Mutations in a nanobody designed against an integron gene cassette protein

The target was a bacterial integron gene cassette protein.

Target sequence: MTAIGIPKDVQSSAQQIVERFNQANLRSSAVYVARFKGMYLYLDRKDYGSAPVAICRLKYTGSFNNWGFAIFKHSSNRYDSEEFMFPGAIYLDGTIEGAMRCSLEAYPP

Starting nanobody, numbered sequentially along the chain: DVQLVESGGGLVQPGGSLRLSCAASGFTFSGSVMSWFRQAPGKEREFIGAITGNNYILYYADSEKGRFTISRDNSKNTLYLQMNSLRPEDTAVYYCAADVRGTGWGDDAIDYWGQGTLVTVSS

Predicted starting complex, target first:
């Protein structure tokens, strides 16, 4: 039995959204980078001239626009699904785009 | 003046249900992140859940999952907490909270707190 993970077609669709968001909403100074592991989409960001930094994690729930959100907390060095009160939370709507907008407010480049 | 007024608390038997309301005024309710907290006697205040103006729900404590449902009615400027299958350990003062500015983290993000409504779960 293969390990449970995000279906490949979902991964491809998510990757396209991240790439489109980068192009439409970010200058050449910042780029989100998607990583897939298990049921999670990890969004790291390379701010101009920097190594990738953890930003947020999205949990696939079986529905493409119903992702669970966790912000990365640098103070505890972990993804904290218990932390809901942060800048940009109002943009959360279950979409990858909403999560990316939220994380830009929480962690401006 | 900003006001958050909780209501609906009271005495209820174990296994019972209760619906709390939080009437909000003095700010743009639909543009806020609203949340519920509780504080049991002798314990720290704990987060229950939050809901954005887009009705995105941040449920949080595993023990409340499936028993508590947070909702809001932006046309009535009211936040709700439906509590089912109540247990004595749910006895606490329940607080409504508003993040209106959207600039802070954790408790620092909360701009306004209600005065609280007491829920007592006892035989």

All structures and outcomes described here are predictions from a structural model and have not been verified by measurement.

The first design combined two mutations in the binder's CDR3, T103M and W105R. For this variant, predicted binding affinity declined sharply, and the starting nanobody remained the template. Binder W105 had packed against target I71, K73, F86, P87, A106 and Y107, whereas T103 only grazed target P87. A charged arginine probably suited this largely nonpolar patch poorly, but the variant could not be placed reliably and the two effects were not separated.

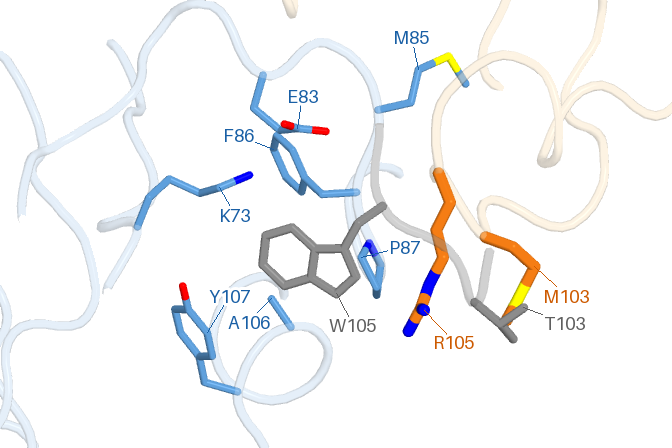
W105R and T103M near target K73, F86, P87 and Y107, with old side chains in gray, new ones in orange and target residues in blue. The close-ups each come from a single predicted structure, whose polar contacts are dashed; the discussion ignores those that don't recur across predictions.

G104L in the binder was predicted to weaken binding greatly. This CDR3 glycine had made only marginal contact with target M85, F86 and P87, yet leucine left no dependable model of the complex. The loop may need glycine's small size or backbone freedom next to its tryptophan.

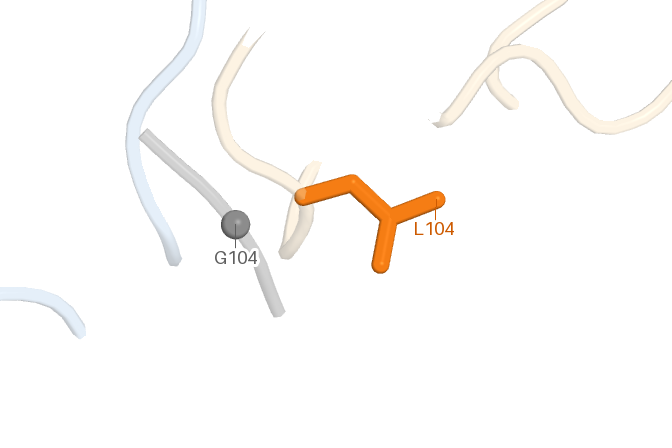
The site of G104L in the binder.

With G106L, also in CDR3, predicted binding deteriorated versus the template. Leucine kept the glycine's backbone-to-backbone hydrogen bond with target M85 but lost its bond to target E83. Binder G102 gained a backbone bond with target G88, while binder N54, D99 and W105 each lost a contact, suggesting that the added side chain disturbed the wider fit.

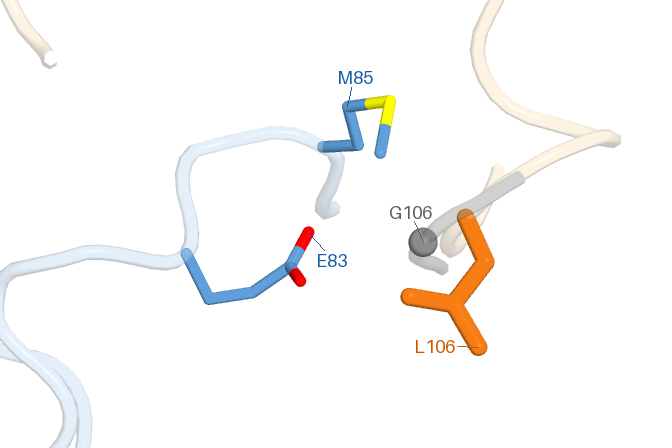
G106L beside target E83 and M85.

For the W105V variant, computed affinity fell steeply. No reliable binding arrangement emerged once the tryptophan alone was replaced. Because valine is also nonpolar, hydrophobicity by itself appeared insufficient: the patch around target F86, P87 and Y107 probably called for a broad ring.

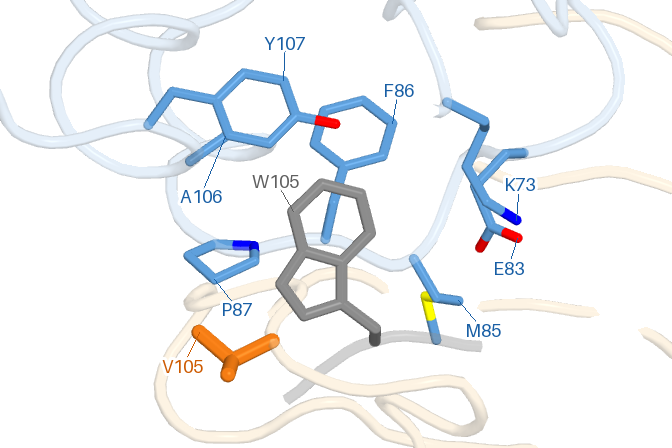
W105V, laid onto the template's pose, near target K73, F86, P87 and Y107.

Together, D99Q, D107Y and A109G in the binder's CDR3 were predicted to strengthen binding, and this design became the template. Q99 preserved the packing against target M85 and added a hydrogen bond to the backbone of target F86, consistent with an amide's ability to donate bonds that a carboxylate cannot. Binder Y107 rested against target F84, where aspartate had lacked a stable partner. G109 gave up most of alanine's contact with target M85.

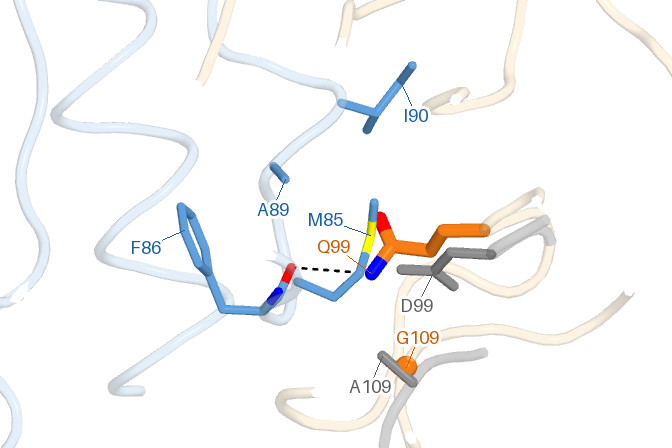
D99Q and A109G near target M85, F86, A89 and I90.

With the reversions Q99D and Y107D, modelled binding deteriorated versus the template. The bond to the target F86 backbone disappeared, and binder residue 107 scarcely reached target F84. Since G109 remained, the earlier gain appeared to depend on the glutamine, the tyrosine or both.

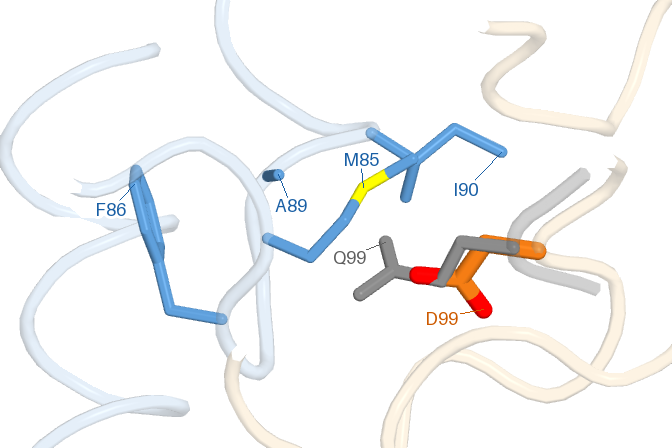
Q99D near target M85, F86, A89 and I90.

For the G53S variant, predicted affinity held about steady, and the mutation was not retained. Glycine and serine both merely brushed target I90, so this CDR2 position seemed to accept a small polar side chain without making use of it.

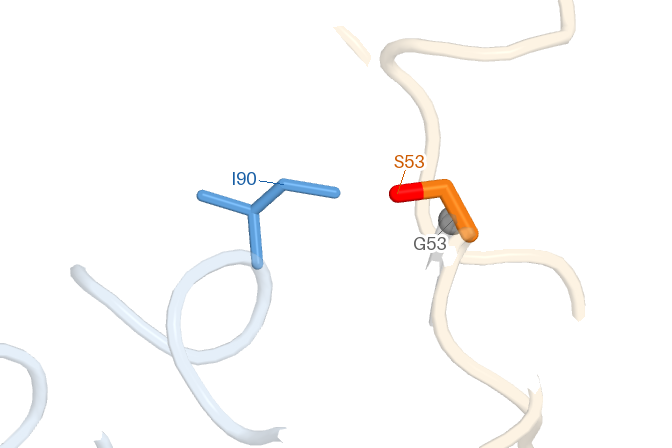
G53S beside target I90.

G31R in the binder's CDR1 and N54A in its CDR2 were predicted to strengthen binding, and both entered the template. Arginine, like glycine, remained at the fringe of target I90. Alanine kept the packing against target D93 but gave up asparagine's hydrogen bond to the target I90 backbone. These contacts did not explain the gain, and neither mutation could be credited individually.

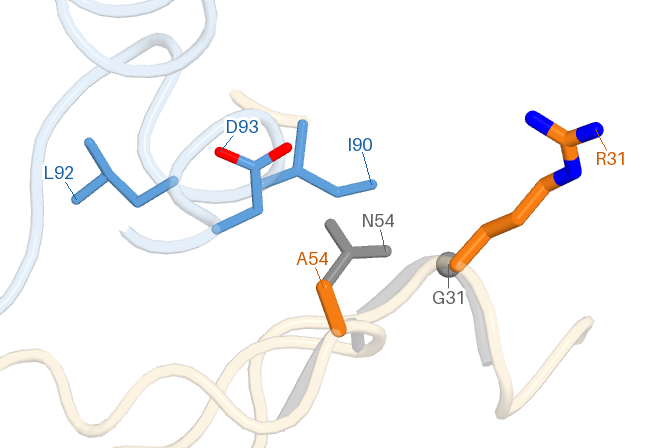
N54A and G31R near target I90, L92 and D93.

With T52S, G104D and G106Y, computed binding deteriorated severely versus the template. In CDR2, S52 kept the hydrogen bond to the target L92 backbone but, lacking threonine's methyl group, no longer packed against that residue. Binder D104 remained peripheral. Y106 lay against target K73 and E83 and stayed bonded to M85, but lost the hydrogen bond to E83. Despite some new packing nearby, binder V33 and F37 lost their contacts with target M85 and F84, respectively, and binder Y56 lost its bond to target F69.

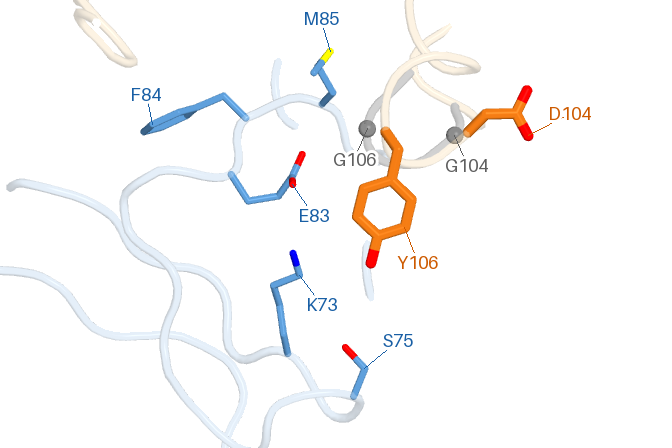
G106Y and G104D near target K73, S75, E83, F84 and M85.

For the variant carrying R31W, Y56W and L58V, predicted affinity declined sharply. In CDR2, Y56 had bonded to the target F69 backbone and packed against target L92, D93 and G94, while L58 had met target F86. Neither replacement held a stable contact, and W31 only skimmed target I90. The binder shifted, gaining some contacts but losing others, including the bond from T52 to target L92. Removing the tyrosine hydroxyl and shortening the leucine may have loosened CDR2.

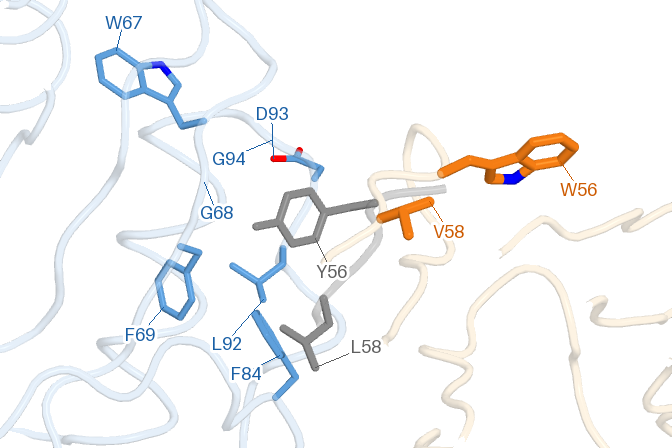
Y56W and L58V near target F69, F84, L92, D93 and G94.

T103G in the binder left predicted binding essentially as it was and was not carried forward. Either residue made only glancing contact with target P87, suggesting that this CDR3 side chain contributed little.

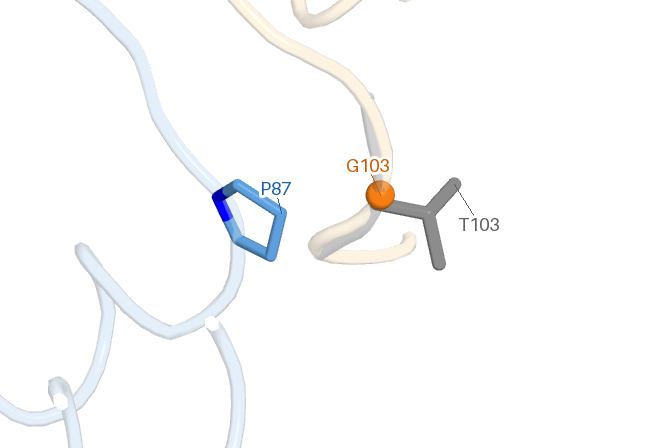
T103G beside target P87.

With V33Y, G106M and G109V, modelled binding fell far below that of the template. Binder V33 in CDR1 had nestled against target M85, A89 and I90, G106 had bonded to target E83 and M85, and G109 had lain just within reach of M85. All three replacements added bulk, making crowding plausible, but the complex was too uncertain to show new contacts.

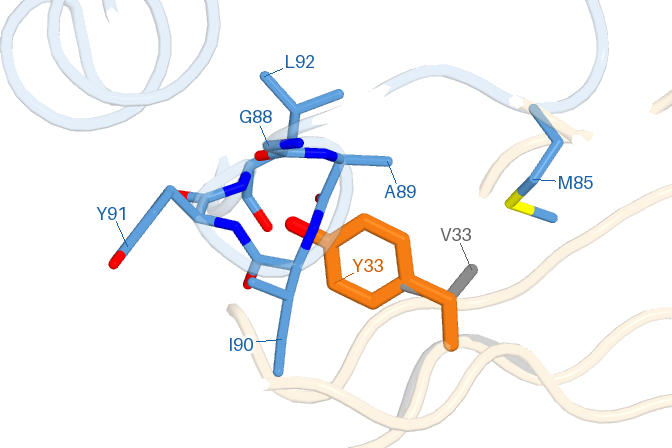
V33Y, laid onto the template's pose, near target M85, A89, I90 and L92.

For the R31S and V33I variant, computed affinity dropped steeply. Local contacts changed little: isoleucine still met target M85, A89 and I90, and serine stayed at the edge of I90. Elsewhere, binder T52 and A54 lost their packing against target L92 and D93, and Q99 lost its bond to target F86. The larger isoleucine may have displaced neighboring loops, although R31S could also have contributed.

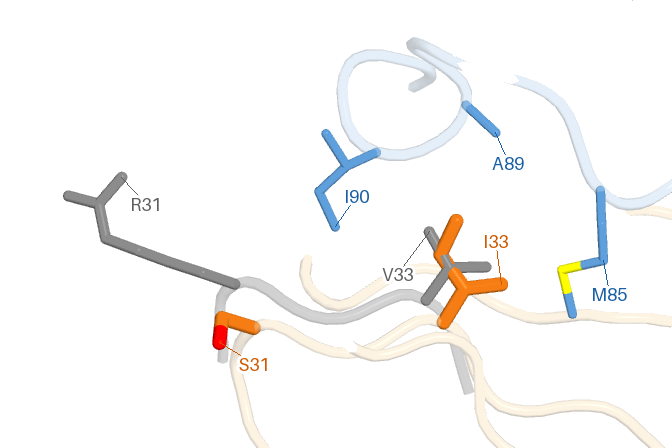
V33I and R31S near target M85, A89 and I90.

R31S, Q99E and Y107I in the binder were predicted to weaken binding. S31 again made little contact. E99 packed against target M85 but lacked glutamine's bond to the F86 backbone, as aspartate had, supporting a role for the amide. I107 largely lost the tyrosine's contact with target F84. In addition, binder W105 parted from target K73, and binder D62 approached the similarly charged target E82.

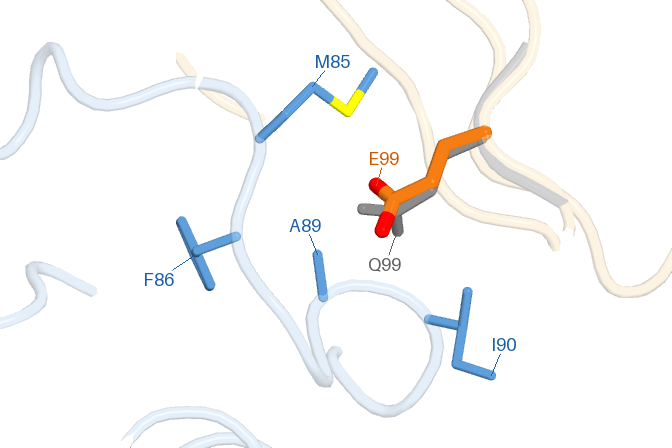
Q99E near target M85, F86, A89 and I90.

With L58R, Y59S and G106F, predicted binding deteriorated versus the template. R58 exchanged packing against target F86 for a hydrogen bond to the target E83 backbone, and S59 lost a faint contact with target S81. F106 stayed bonded to target M85 and met F84, but lost glycine's bond to E83. Binder Y107 and T52 stopped packing against target F84 and L92, so the losses apparently outweighed the new contacts.

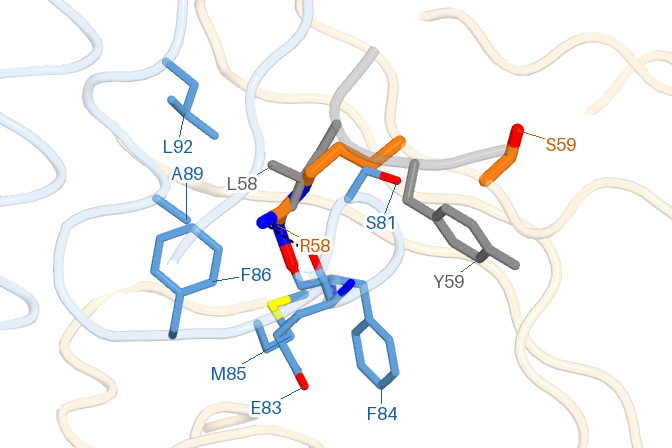
L58R and Y59S near target S81, E83, F84, F86 and L92.

For the G104V variant, modelled affinity declined. Valine, like glycine, hardly engaged the target. Binder Y107 gained contact with target M85, but V33 lost it, and W105 parted from target K73. As with leucine here, the cost plausibly arose through the shape of CDR3.

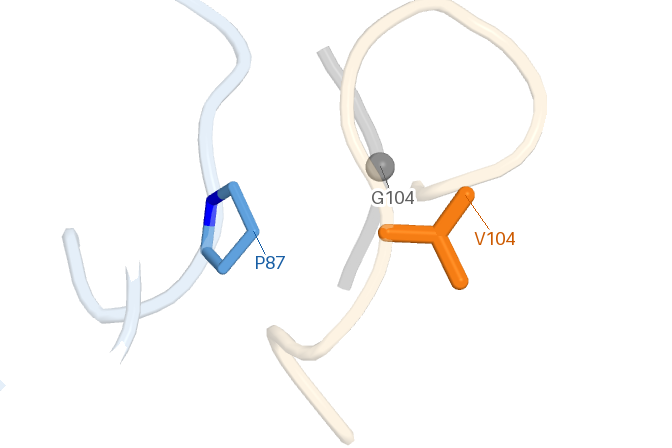
G104V beside target P87.

L58W in the binder was predicted to strengthen binding and was adopted into the template. Where leucine had met target F86, tryptophan spread across target E82, E83, F84 and L92 and hydrogen-bonded to the E83 backbone. Binder S35 and A50 joined the packing around target F84, and Q99 bonded to its backbone, although V33 lost target M85 and Y56 lost target D93 and G94. The indole probably helped by combining a broad nonpolar face with a hydrogen-bond donor, a pairing that leucine, valine and arginine lacked.

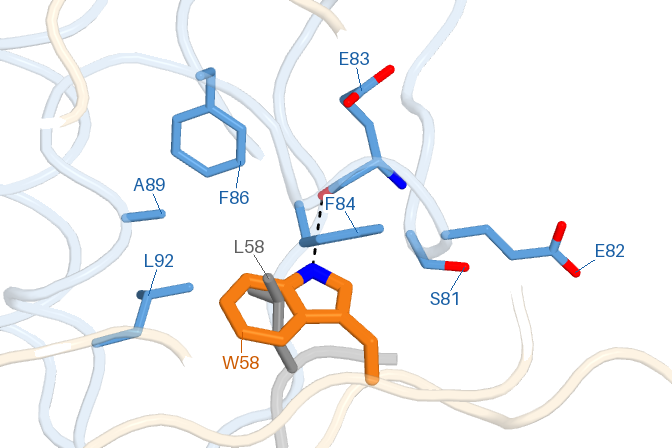
L58W near target E82, E83, F84, F86 and L92.

With G106H and I110G, computed binding deteriorated greatly versus the template. H106 lost the backbone bond with target M85, and G110 removed most of isoleucine's contact with that same residue. Binder Q99 moved from target F84 to M85, W105 gained target I71, and T52 lost its packing against target L92. Releasing both holds on M85 probably accounted for much of the decline.

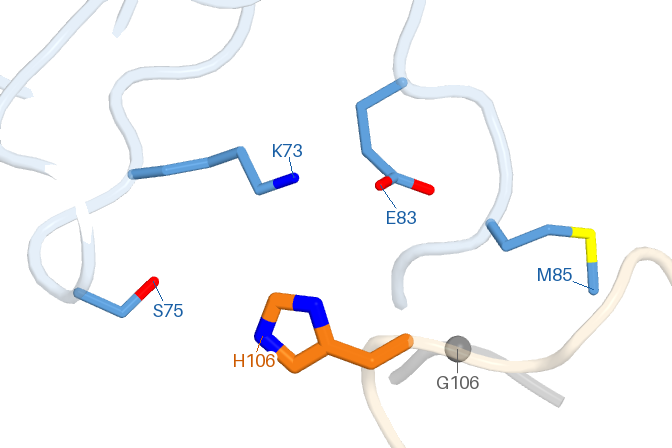
G106H near target K73, S75, E83 and M85.

The best design overall carried G31R, N54A, L58W, D99Q, D107Y and A109G. It was predicted to bind far better than the starting nanobody, and its interface was modelled with confidence.

Final sequence: DVQLVESGGGLVQPGGSLRLSCAASGFTFSRSVMSWFRQAPGKEREFIGAITGANYIWYYADSEKGRFTISRDNSKNTLYLQMNSLRPEDTAVYYCAAQVRGTGWGYDGIDYWGQGTLVTVSS

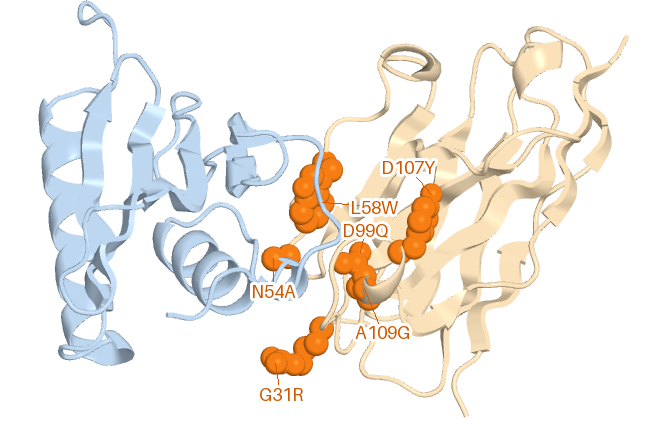
The final complex, with the target in pale blue, the binder in pale orange and side chains that differ from the start as orange spheres.

Overall, the predictions favored a binder that covered the target's nonpolar F84 to P87 stretch and hydrogen-bonded to nearby backbone. Target F84 was surrounded by binder S35, A50, W58 and Q99 and the framework residues F37 and F47, while target M85 met the large side chains of binder Y107 and I110. Single mutations gave the clearest support for tryptophan at binder positions 58 and 105 and for glycine at 104 and 106. Combined mutations suggested a preference for an amide at binder position 99, an aromatic ring at 107 and a hydrophobic side chain at 110. They also favored a compact valine at 33 against target A89 and I90, and hydroxyl-bearing T52 and Y56, which bonded to the backbone of target L92 and F69.

The predictions disfavored replacing binder W105 or adding side chains to its flanking glycines and, less certainly, extra bulk at 33 or an acid at 99. Small substitutions at binder positions 53 and 103 made little difference, and the predicted benefit of R31 with A54 remained unexplained.